The target is a UPF0033 domain-containing protein from Pseudomonadota: MSDNEQDISVIGSSCPVPLIKLSQAVAEMAQGETLTITGDDPIFEVGVRDFCEANGHEILDVKVHAGGRIEIHIKV

The starting binder is an antibody Fv: VH: EVQLQQPGPVLVKPGASVRMSCKASGYTFTHYAMNWVKQSHGKSLEWIGIIGSRSGVTKYNQKFKGKATLTVDTSSSTAYMELNSLTSEDSAVYYCTRIKFGYRFSIEMDYWGQGTSVTVSS VL: DVVLTQTPLSLPVNIGDQASISCKSTKSLVALGGIINLDWYLQKPGQSPQLLIYLVSTRASGVPDRFSGSGSGTDFTLKISRVEAEDLGVYYCFQNSGDRTFGSGTKLEIK

The two are predicted to dock like this:
Amino acid sequence: MSDNEQDISVIGSSCPVPLIKLSQAVAEMAQGETLTITGDDPIFEVGVRDFCEANGHEILDVKVHAGGRIEIHIKV
Amino acid sequence: EVQLQQPGPVLVKPGASVRMSCKASGYTFTHYAMNWVKQSHGKSLEWIGIIGSRSGVTKYNQKFKGKATLTVDTSSSTAYMELNSLTSEDSAVYYCTRIKFGYRFSIEMDYWGQGTSVTVSS
Amino acid sequence: DVVLTQTPLSLPVNIGDQASISCKSTKSLVALGGIINLDWYLQKPGQSPQLLIYLVSTRASGVPDRFSGSGSGTDFTLKISRVEAEDLGVYYCFQNSGDRTFGSGTKLEIK
Repeated sequence: MSDNEQDISVIGSSCPVPLIKLSQAVAEMAQGETLTITGDDPIFEVGVRDFCEANGHEILDVKVHAGGRIEIHIKV
Repeated sequence: EVQLQQPGPVLVKPGASVRMSCKASGYTFTHYAMNWVKQSHGKSLEWIGIIGSRSGVTKYNQKFKGKATLTVDTSSSTAYMELNSLTSEDSAVYYCTRIKFGYRFSIEMDYWGQGTSVTVSS
Repeated sequence: DVVLTQTPLSLPVNIGDQASISCKSTKSLVALGGIINLDWYLQKPGQSPQLLIYLVSTRASGVPDRFSGSGSGTDFTLKISRVEAEDLGVYYCFQNSGDRTFGSGTKLEIK
């Protein structure tokens, strides 16, 4: 089953910490599983996009919220 | 070839504002972030703030909150910094520099503009 | 606030000498996952800073192998095995642990 979903908040954390937490979460996931990660660091979205490109993960959706919060849905 | 183009020297009066540009070329502007750095009188370097080129999300060094305002224009691949209420302490060279995420979570200032010299004189 | 202190502030050398520059942090720079974002920059006379070393010891693209970085925790070192004229300038360490700070600078000069 590829229905496993995680929801991670890294609001208030500065990069690289959000990306390290993403990497740690992904290391415990099977291919095809999804997660959502939300952060507010100015380089958070850039960092997540770079991480996913480098590791072959797919960005399914990006939602921009008030206060600089960016929510990213990823398939591993 | 990656380039960050900044304007040449400016002379301004105390109390005025100045807005300087950083025009990026040779890469996809929205795939990187932009830092700004101050260097006073050839002294040590100070981080001012950072802006996400796609999102426009900013973070400032506490020292520069209220002093500096960072914006981006994605259609022209240009980052901007405005400095307000200028004093002689704001006289410095101001650099823009690109932020790259690298292997193993590095956060690199890999390309720098040539700097804009701001002189505040009474 | 993290403060980076560099020693020496001025380092006179002859061409061909080994040079060693210290950067000491008031707090450990070890982040989650053992990551240390401690970088070295060189600013040659009349130029913008340029990246030399990132993540303590990794040379940036195009940087000669005579440059090496080392350290852990709070103590970091940049070494130049054989100084060349093009290496002259001011060296800065830089850390990103959430707050971002540059070291005080070390001027590498001939003598």

The site has two hydrophobic patches, one around target Pro16, Leu19 and Ile20, the other around Pro42 and Ile43, flanked by acidic Asp41 and Glu45. Numbering is sequential along each chain, and residues without a chain label belong to the target. All structures and binding effects described here are computed rather than measured.

Problem: What do heavy-chain Val57Phe and Phe105Tyr do?

Solution: Predicted binding is reduced. Heavy-chain Phe57 reaches Val64 and Ile70 but leaves Pro42, while heavy-chain Tyr105 adds Pro16 contact and a hydrogen bond to Ser23. The additions apparently do not repay the cost of fitting larger side chains.

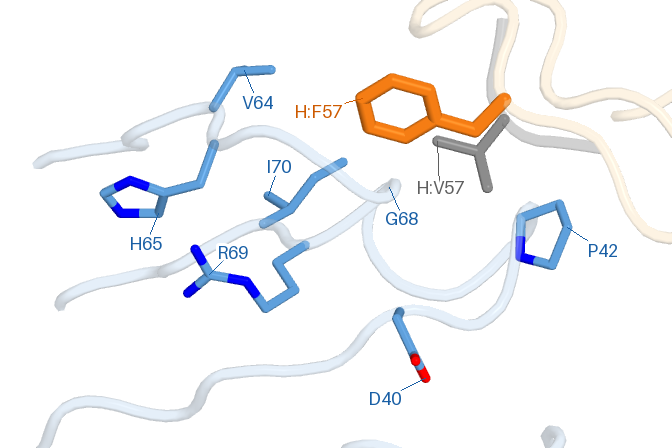
Heavy-chain Val57Phe near Pro42, Val64 and Ile70, with the old side chain gray, the new orange and target residues blue. Only one of the repeated predictions is pictured each time, with dashes for its possible hydrogen bonds; only those that persist from model to model count as bonds in the text.

Problem: What about heavy-chain Val57Ile and Phe101Val?

Solution: This design ranks better and becomes the baseline. Heavy-chain Ile57 uses its extra carbon to reach Ile70 while keeping Pro42 and Gly68. Heavy-chain Val101 trades Leu19 for Ile43 and Val46, and the heavy-chain Tyr103 backbone gains a hydrogen bond to Asp50. Either substitution could be responsible.

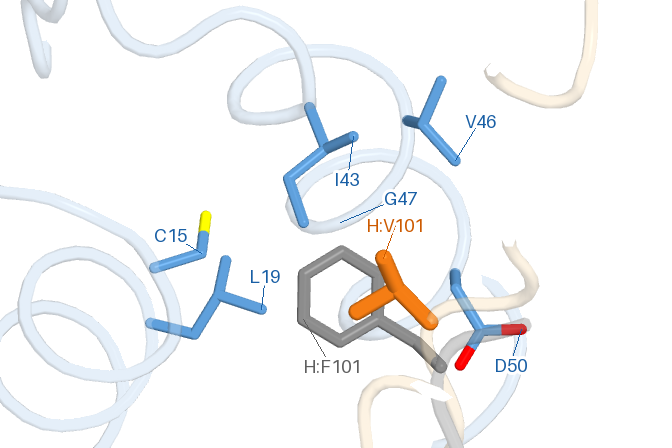
Heavy-chain Phe101Val near Leu19, Ile43 and Val46.

Problem: How do heavy-chain Ala33Pro and Gly52Asp fare with light-chain Leu32Pro?

Solution: Predicted binding is improved, and all three carry forward. Heavy-chain Pro33 settles against Ile43 and Val46, and heavy-chain Asp52 against Pro42, firming up marginal contacts. The light-chain Gly98 backbone gains a hydrogen bond to Ser14. These gains seem to outweigh placing an acid near Glu45, losing the Asp50 bond, and loosening the packing of light-chain Pro32 and heavy-chain Val101.

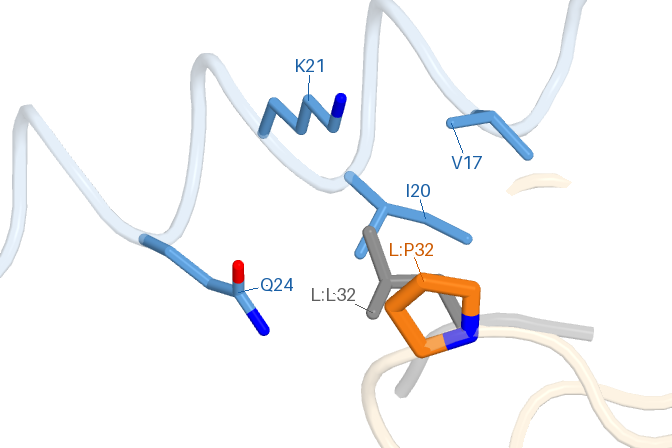
Light-chain Leu32Pro near Ile20 and Lys21.

Problem: What follows from heavy-chain Phe105Ile and light-chain Pro32Ile?

Solution: The calculation disfavors the pair. Light-chain Ile32 covers Ile20 and Lys21, but heavy-chain Ile105 exchanges Ser23 for Pro16, and light-chain Gly98 loses its Ser14 bond. A branched side chain may cover this helix less well than a broad ring.

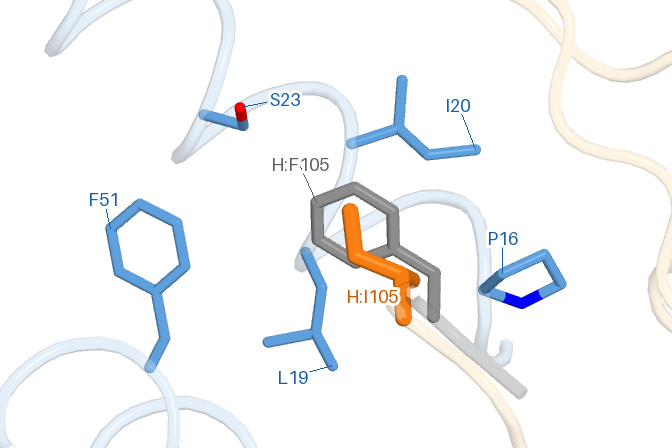
Heavy-chain Phe105Ile near Leu19, Ile20 and Ser23.

Problem: Do heavy-chain Ile99Leu and Ile107Leu make a difference?

Solution: Predicted binding is essentially unchanged, so the baseline stays. Both leucines retain Ile43, although heavy-chain Leu107 loses Cys15 and Pro16. Preserving size and hydrophobicity may be enough here.

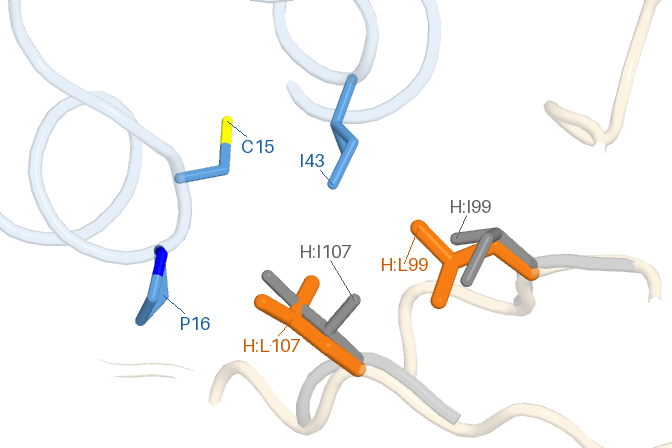
Heavy-chain Ile99Leu and Ile107Leu near Cys15, Pro16 and Ile43.

Problem: Where do heavy-chain Ile50Arg, Ser55Ala and Ile107Phe lead?

Solution: The design ranks far worse. Heavy-chain Arg50 forms a salt bridge with Asp41, but heavy-chain Lys59 loses its own, and light-chain Gly98 releases Ser14. Heavy-chain Phe107 adds Leu19, while heavy-chain Ala55 has no stable contact. Extra charge and bulk beside Ile43 may disturb the neighboring polar contacts.

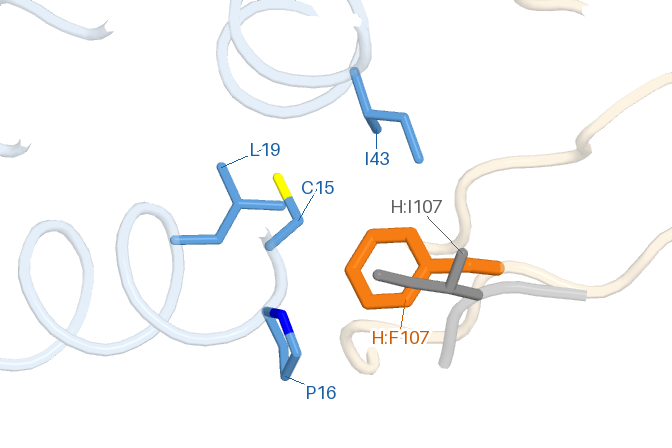
Heavy-chain Ile107Phe near Cys15, Leu19 and Ile43.

Problem: What happens with heavy-chain Ile57Leu and Ile107Pro plus light-chain Ile35Met?

Solution: The set is predicted to be harmful. Heavy-chain Leu57 trades Ile70 for Asp40, heavy-chain Pro107 loses Pro16, and light-chain Met35 moves from Ile20 to Pro16. Heavy-chain Ile50 and Ile99 both leave Ile43, suggesting a poorer central fit despite new contacts nearby.

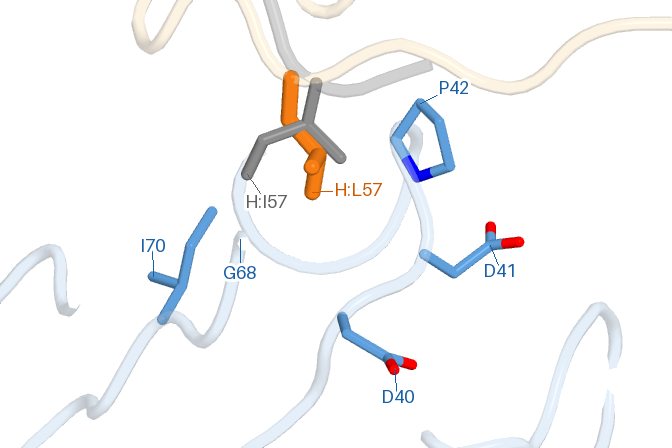
Heavy-chain Ile57Leu near Asp40, Pro42 and Ile70.

Problem: How do heavy-chain Ile50Trp, Arg54Gln and Phe105Tyr perform?

Solution: Predicted binding is greatly reduced. The modelled complex is too uncertain for its contacts to be read. Tryptophan might crowd Pro42 and Ile43, where isoleucine fits, and neutral glutamine cannot reproduce arginine's salt bridge to Glu45.

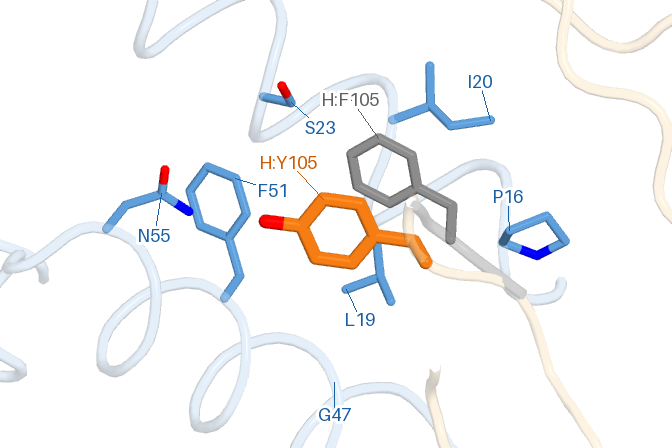
Heavy-chain Phe105Tyr, laid onto the baseline pose, near Leu19, Ile20 and Ser23.

Problem: What comes of heavy-chain Phe105His with light-chain Ala31Tyr?

Solution: The pair ranks worse. Light-chain Tyr31 gains Pro16 and Val17, but heavy-chain His105 keeps only Leu19, giving up Ile20 and Ser23. The smaller, more polar ring probably suits this greasy surface less well.

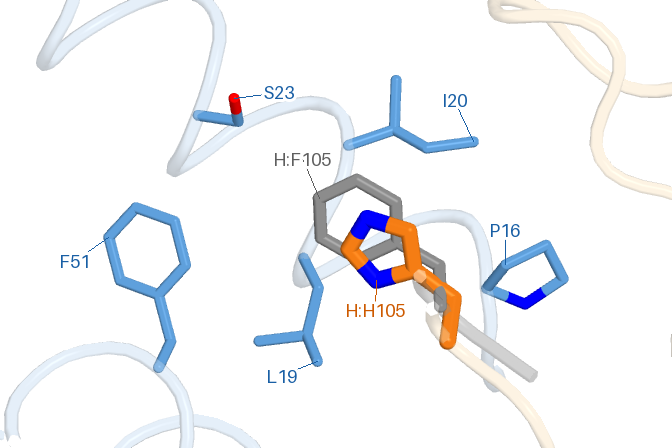
Heavy-chain Phe105His near Leu19, Ile20 and Ser23.

Problem: And heavy-chain Ser55Tyr and Phe105Asn with light-chain Arg100Lys?

Solution: The calculation strongly disfavors them. Heavy-chain Tyr55 lies against Glu45, Val64 and Ile70, but heavy-chain Asn105 loses Ile20 and Ser23, and light-chain Lys100 drops arginine's faint contacts. Heavy-chain Ile50 and Ile99 also leave Ile43, so both patches may suffer.

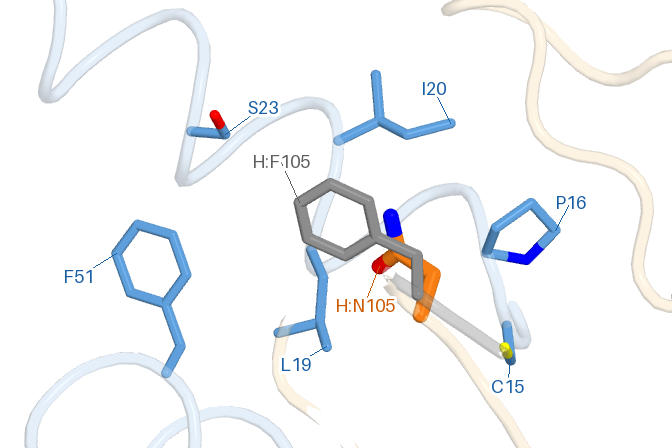
Heavy-chain Phe105Asn near Pro16, Leu19 and Ile20.

Problem: What is the effect of heavy-chain Asp52Gly and Lys59Leu with light-chain Gly33Ser?

Solution: Predicted binding is sharply reduced. Heavy-chain Leu59 still meets Pro42 but cannot make lysine's bonds to Ser14 and Asp41. Heavy-chain Gly52 only grazes Pro42, and light-chain Gly98 loses Ser14. Dismantling this polar network plausibly costs more than light-chain Ser33 gains at Ile20.

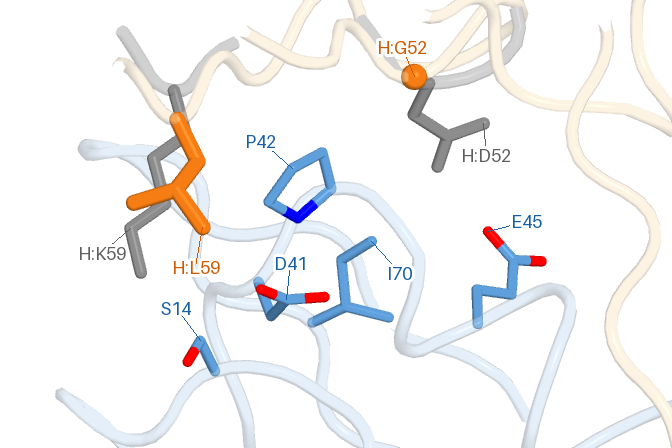
Heavy-chain Lys59Leu and Asp52Gly near Ser14, Asp41 and Pro42.

Problem: How do heavy-chain Ile107Leu and light-chain Gly33Leu compare with the baseline?

Solution: They are predicted to be harmless, ranking about the same, and the baseline stays. Heavy-chain Leu107 keeps Cys15, Pro16 and Ile43. Light-chain Leu33 adds packing against Ile20 and Gln24, perhaps offset by heavy-chain Ile99 leaving Ile43.

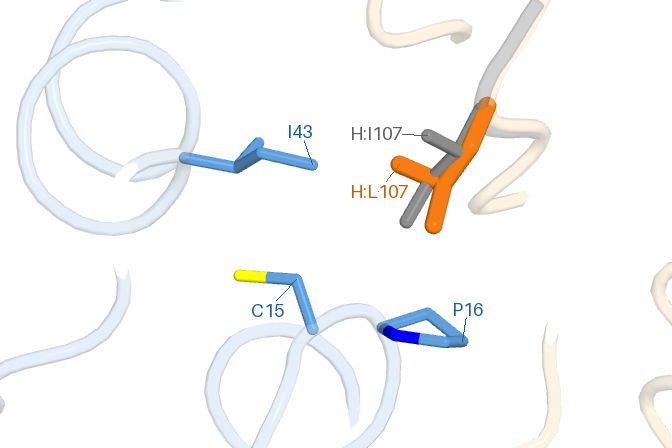
Heavy-chain Ile107Leu near Cys15, Pro16 and Ile43.

Problem: What about heavy-chain Ile51Leu and Phe105Tyr with light-chain Gly98Phe?

Solution: This design ranks worse. Heavy-chain Leu51 remains peripheral, and heavy-chain Tyr105 swaps Ser23 for Pro16. Light-chain Phe98 loses the backbone bond to Ser14, while heavy-chain Lys59 releases Ser14 and Asp41. Glycine may be what lets the light-chain loop approach closely.

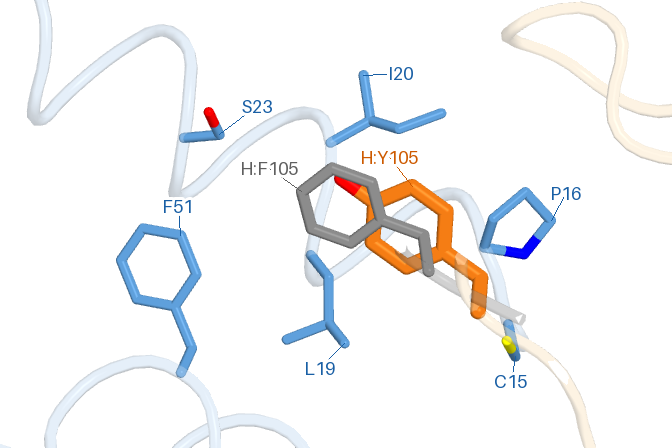
Heavy-chain Phe105Tyr near Pro16, Ile20 and Ser23.

Problem: What if heavy-chain Ile107Leu accompanies light-chain Ala31Leu and Gly33Leu?

Solution: The calculation favors this design, which becomes the baseline. Where alanine only brushes Ile20, light-chain Leu31 covers Pro16, Val17 and Ile20. The other two substitutions are neutral as a pair, so light-chain Ala31Leu makes the difference in this setting, probably by burying more hydrophobic surface.

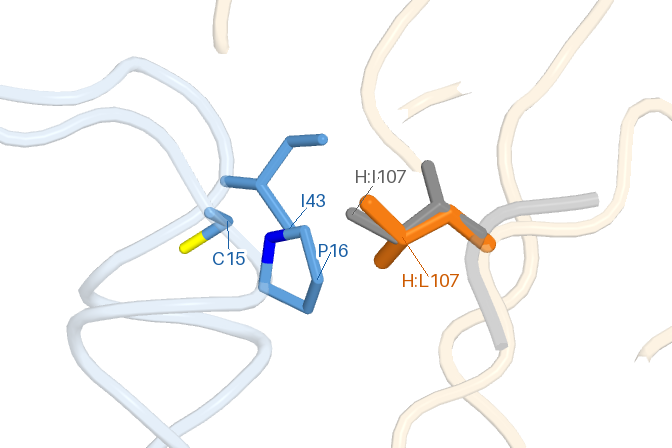
Heavy-chain Ile107Leu beside Cys15, Pro16 and Ile43.

Problem: What do heavy-chain Thr58Tyr and Val101His bring?

Solution: Predicted binding is reduced. Heavy-chain Tyr58 still only skims Pro42, and heavy-chain His101 shifts from Gly47 to Asp50. The cost may be indirect, as heavy-chain Lys59 loses its salt bridge and light-chain Leu31 loses Val17.

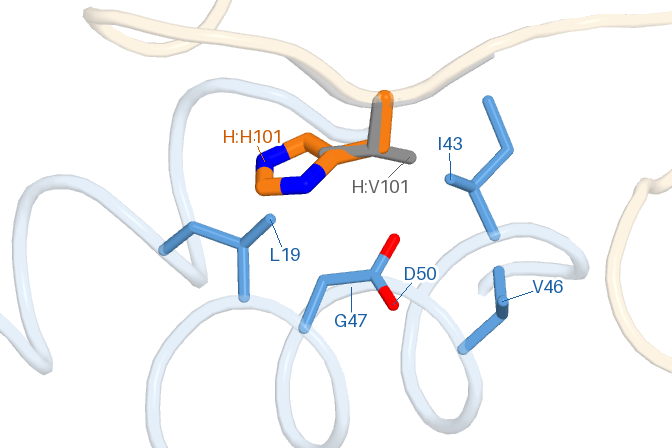
Heavy-chain Val101His near Gly47 and Asp50.

Problem: How do heavy-chain Ile57Val and Leu107Phe fare?

Solution: Together they are predicted to be harmful. The shorter heavy-chain Val57 no longer reaches Ile70, heavy-chain Phe107 loses Pro16, and light-chain Leu31 slips off Val17. Both replacements are hydrophobic, so shape is the likely issue.

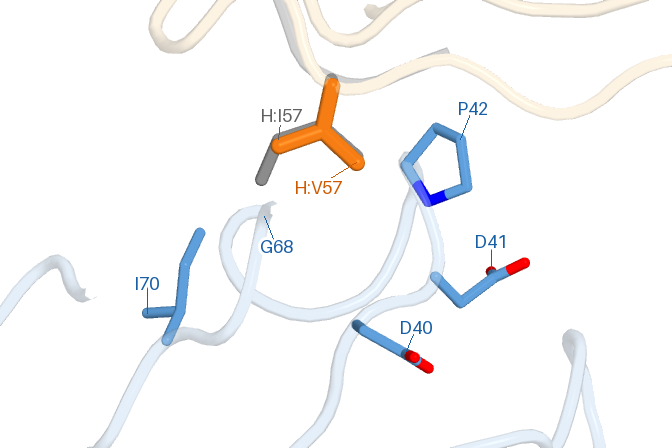
Heavy-chain Ile57Val near Pro42, Gly68 and Ile70.

Problem: What results from heavy-chain Pro33Leu, Arg54Tyr and Val101Leu?

Solution: The design ranks far worse. Both leucines add contacts, but heavy-chain Tyr54 forfeits the Glu45 salt bridge and finds no lasting partner. Heavy-chain Ile50 leaves Ile43 and heavy-chain Asp52 leaves Pro42. The lost charge pair and displaced neighbors may both contribute.

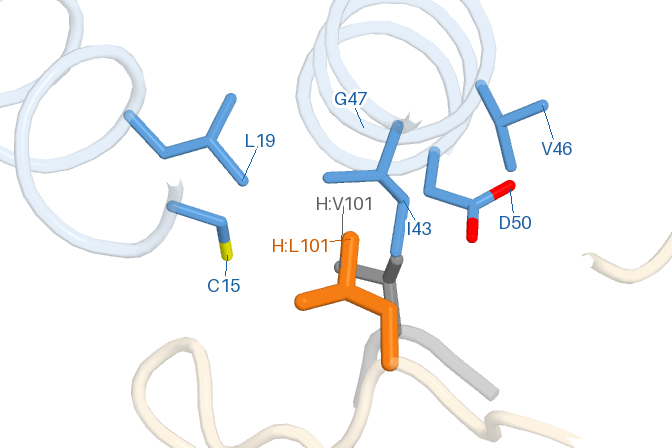
Heavy-chain Val101Leu near Leu19, Ile43 and Gly47.

The best design carries heavy-chain Ala33Pro, Gly52Asp, Val57Ile, Phe101Val and Ile107Leu, with light-chain Ala31Leu, Leu32Pro and Gly33Leu. It ranks far better than the start, and its interface is confidently predicted: VH: EVQLQQPGPVLVKPGASVRMSCKASGYTFTHYPMNWVKQSHGKSLEWIGIIDSRSGITKYNQKFKGKATLTVDTSSSTAYMELNSLTSEDSAVYYCTRIKVGYRFSLEMDYWGQGTSVTVSS VL: DVVLTQTPLSLPVNIGDQASISCKSTKSLVLPLGIINLDWYLQKPGQSPQLLIYLVSTRASGVPDRFSGSGSGTDFTLKISRVEAEDLGVYYCFQNSGDRTFGSGTKLEIK

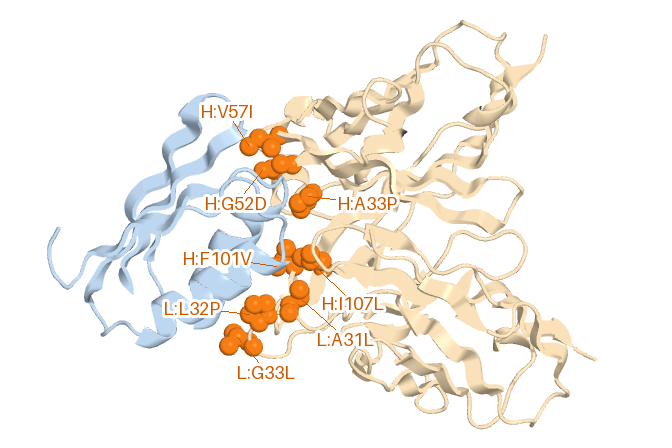
The final complex, with the target pale blue, the binder pale orange and substituted side chains as orange spheres.

Against this target, the predictions favor closely fitted hydrophobic side chains. Heavy-chain Pro33, Ile50 and Ile57 surround Pro42 and Ile43, with compact heavy-chain Val101 nearby, and isoleucine or leucine at heavy-chain 107 bridges to Pro16. Heavy-chain Phe105 and light-chain Leu31 cover the helix around Ile20, alongside light-chain Pro32, Leu33 and Ile35.

They also favor keeping the polar anchors: heavy-chain Arg54 for Glu45, heavy-chain Lys59 for Asp41 and Ser14, and the light-chain Gly98 backbone for Ser14. Every design that replaces one of these, replaces heavy-chain Phe105, or enlarges heavy-chain Ile50 ranks worse, though always with other substitutions present. The pattern to avoid is new packing bought at the expense of those established contacts.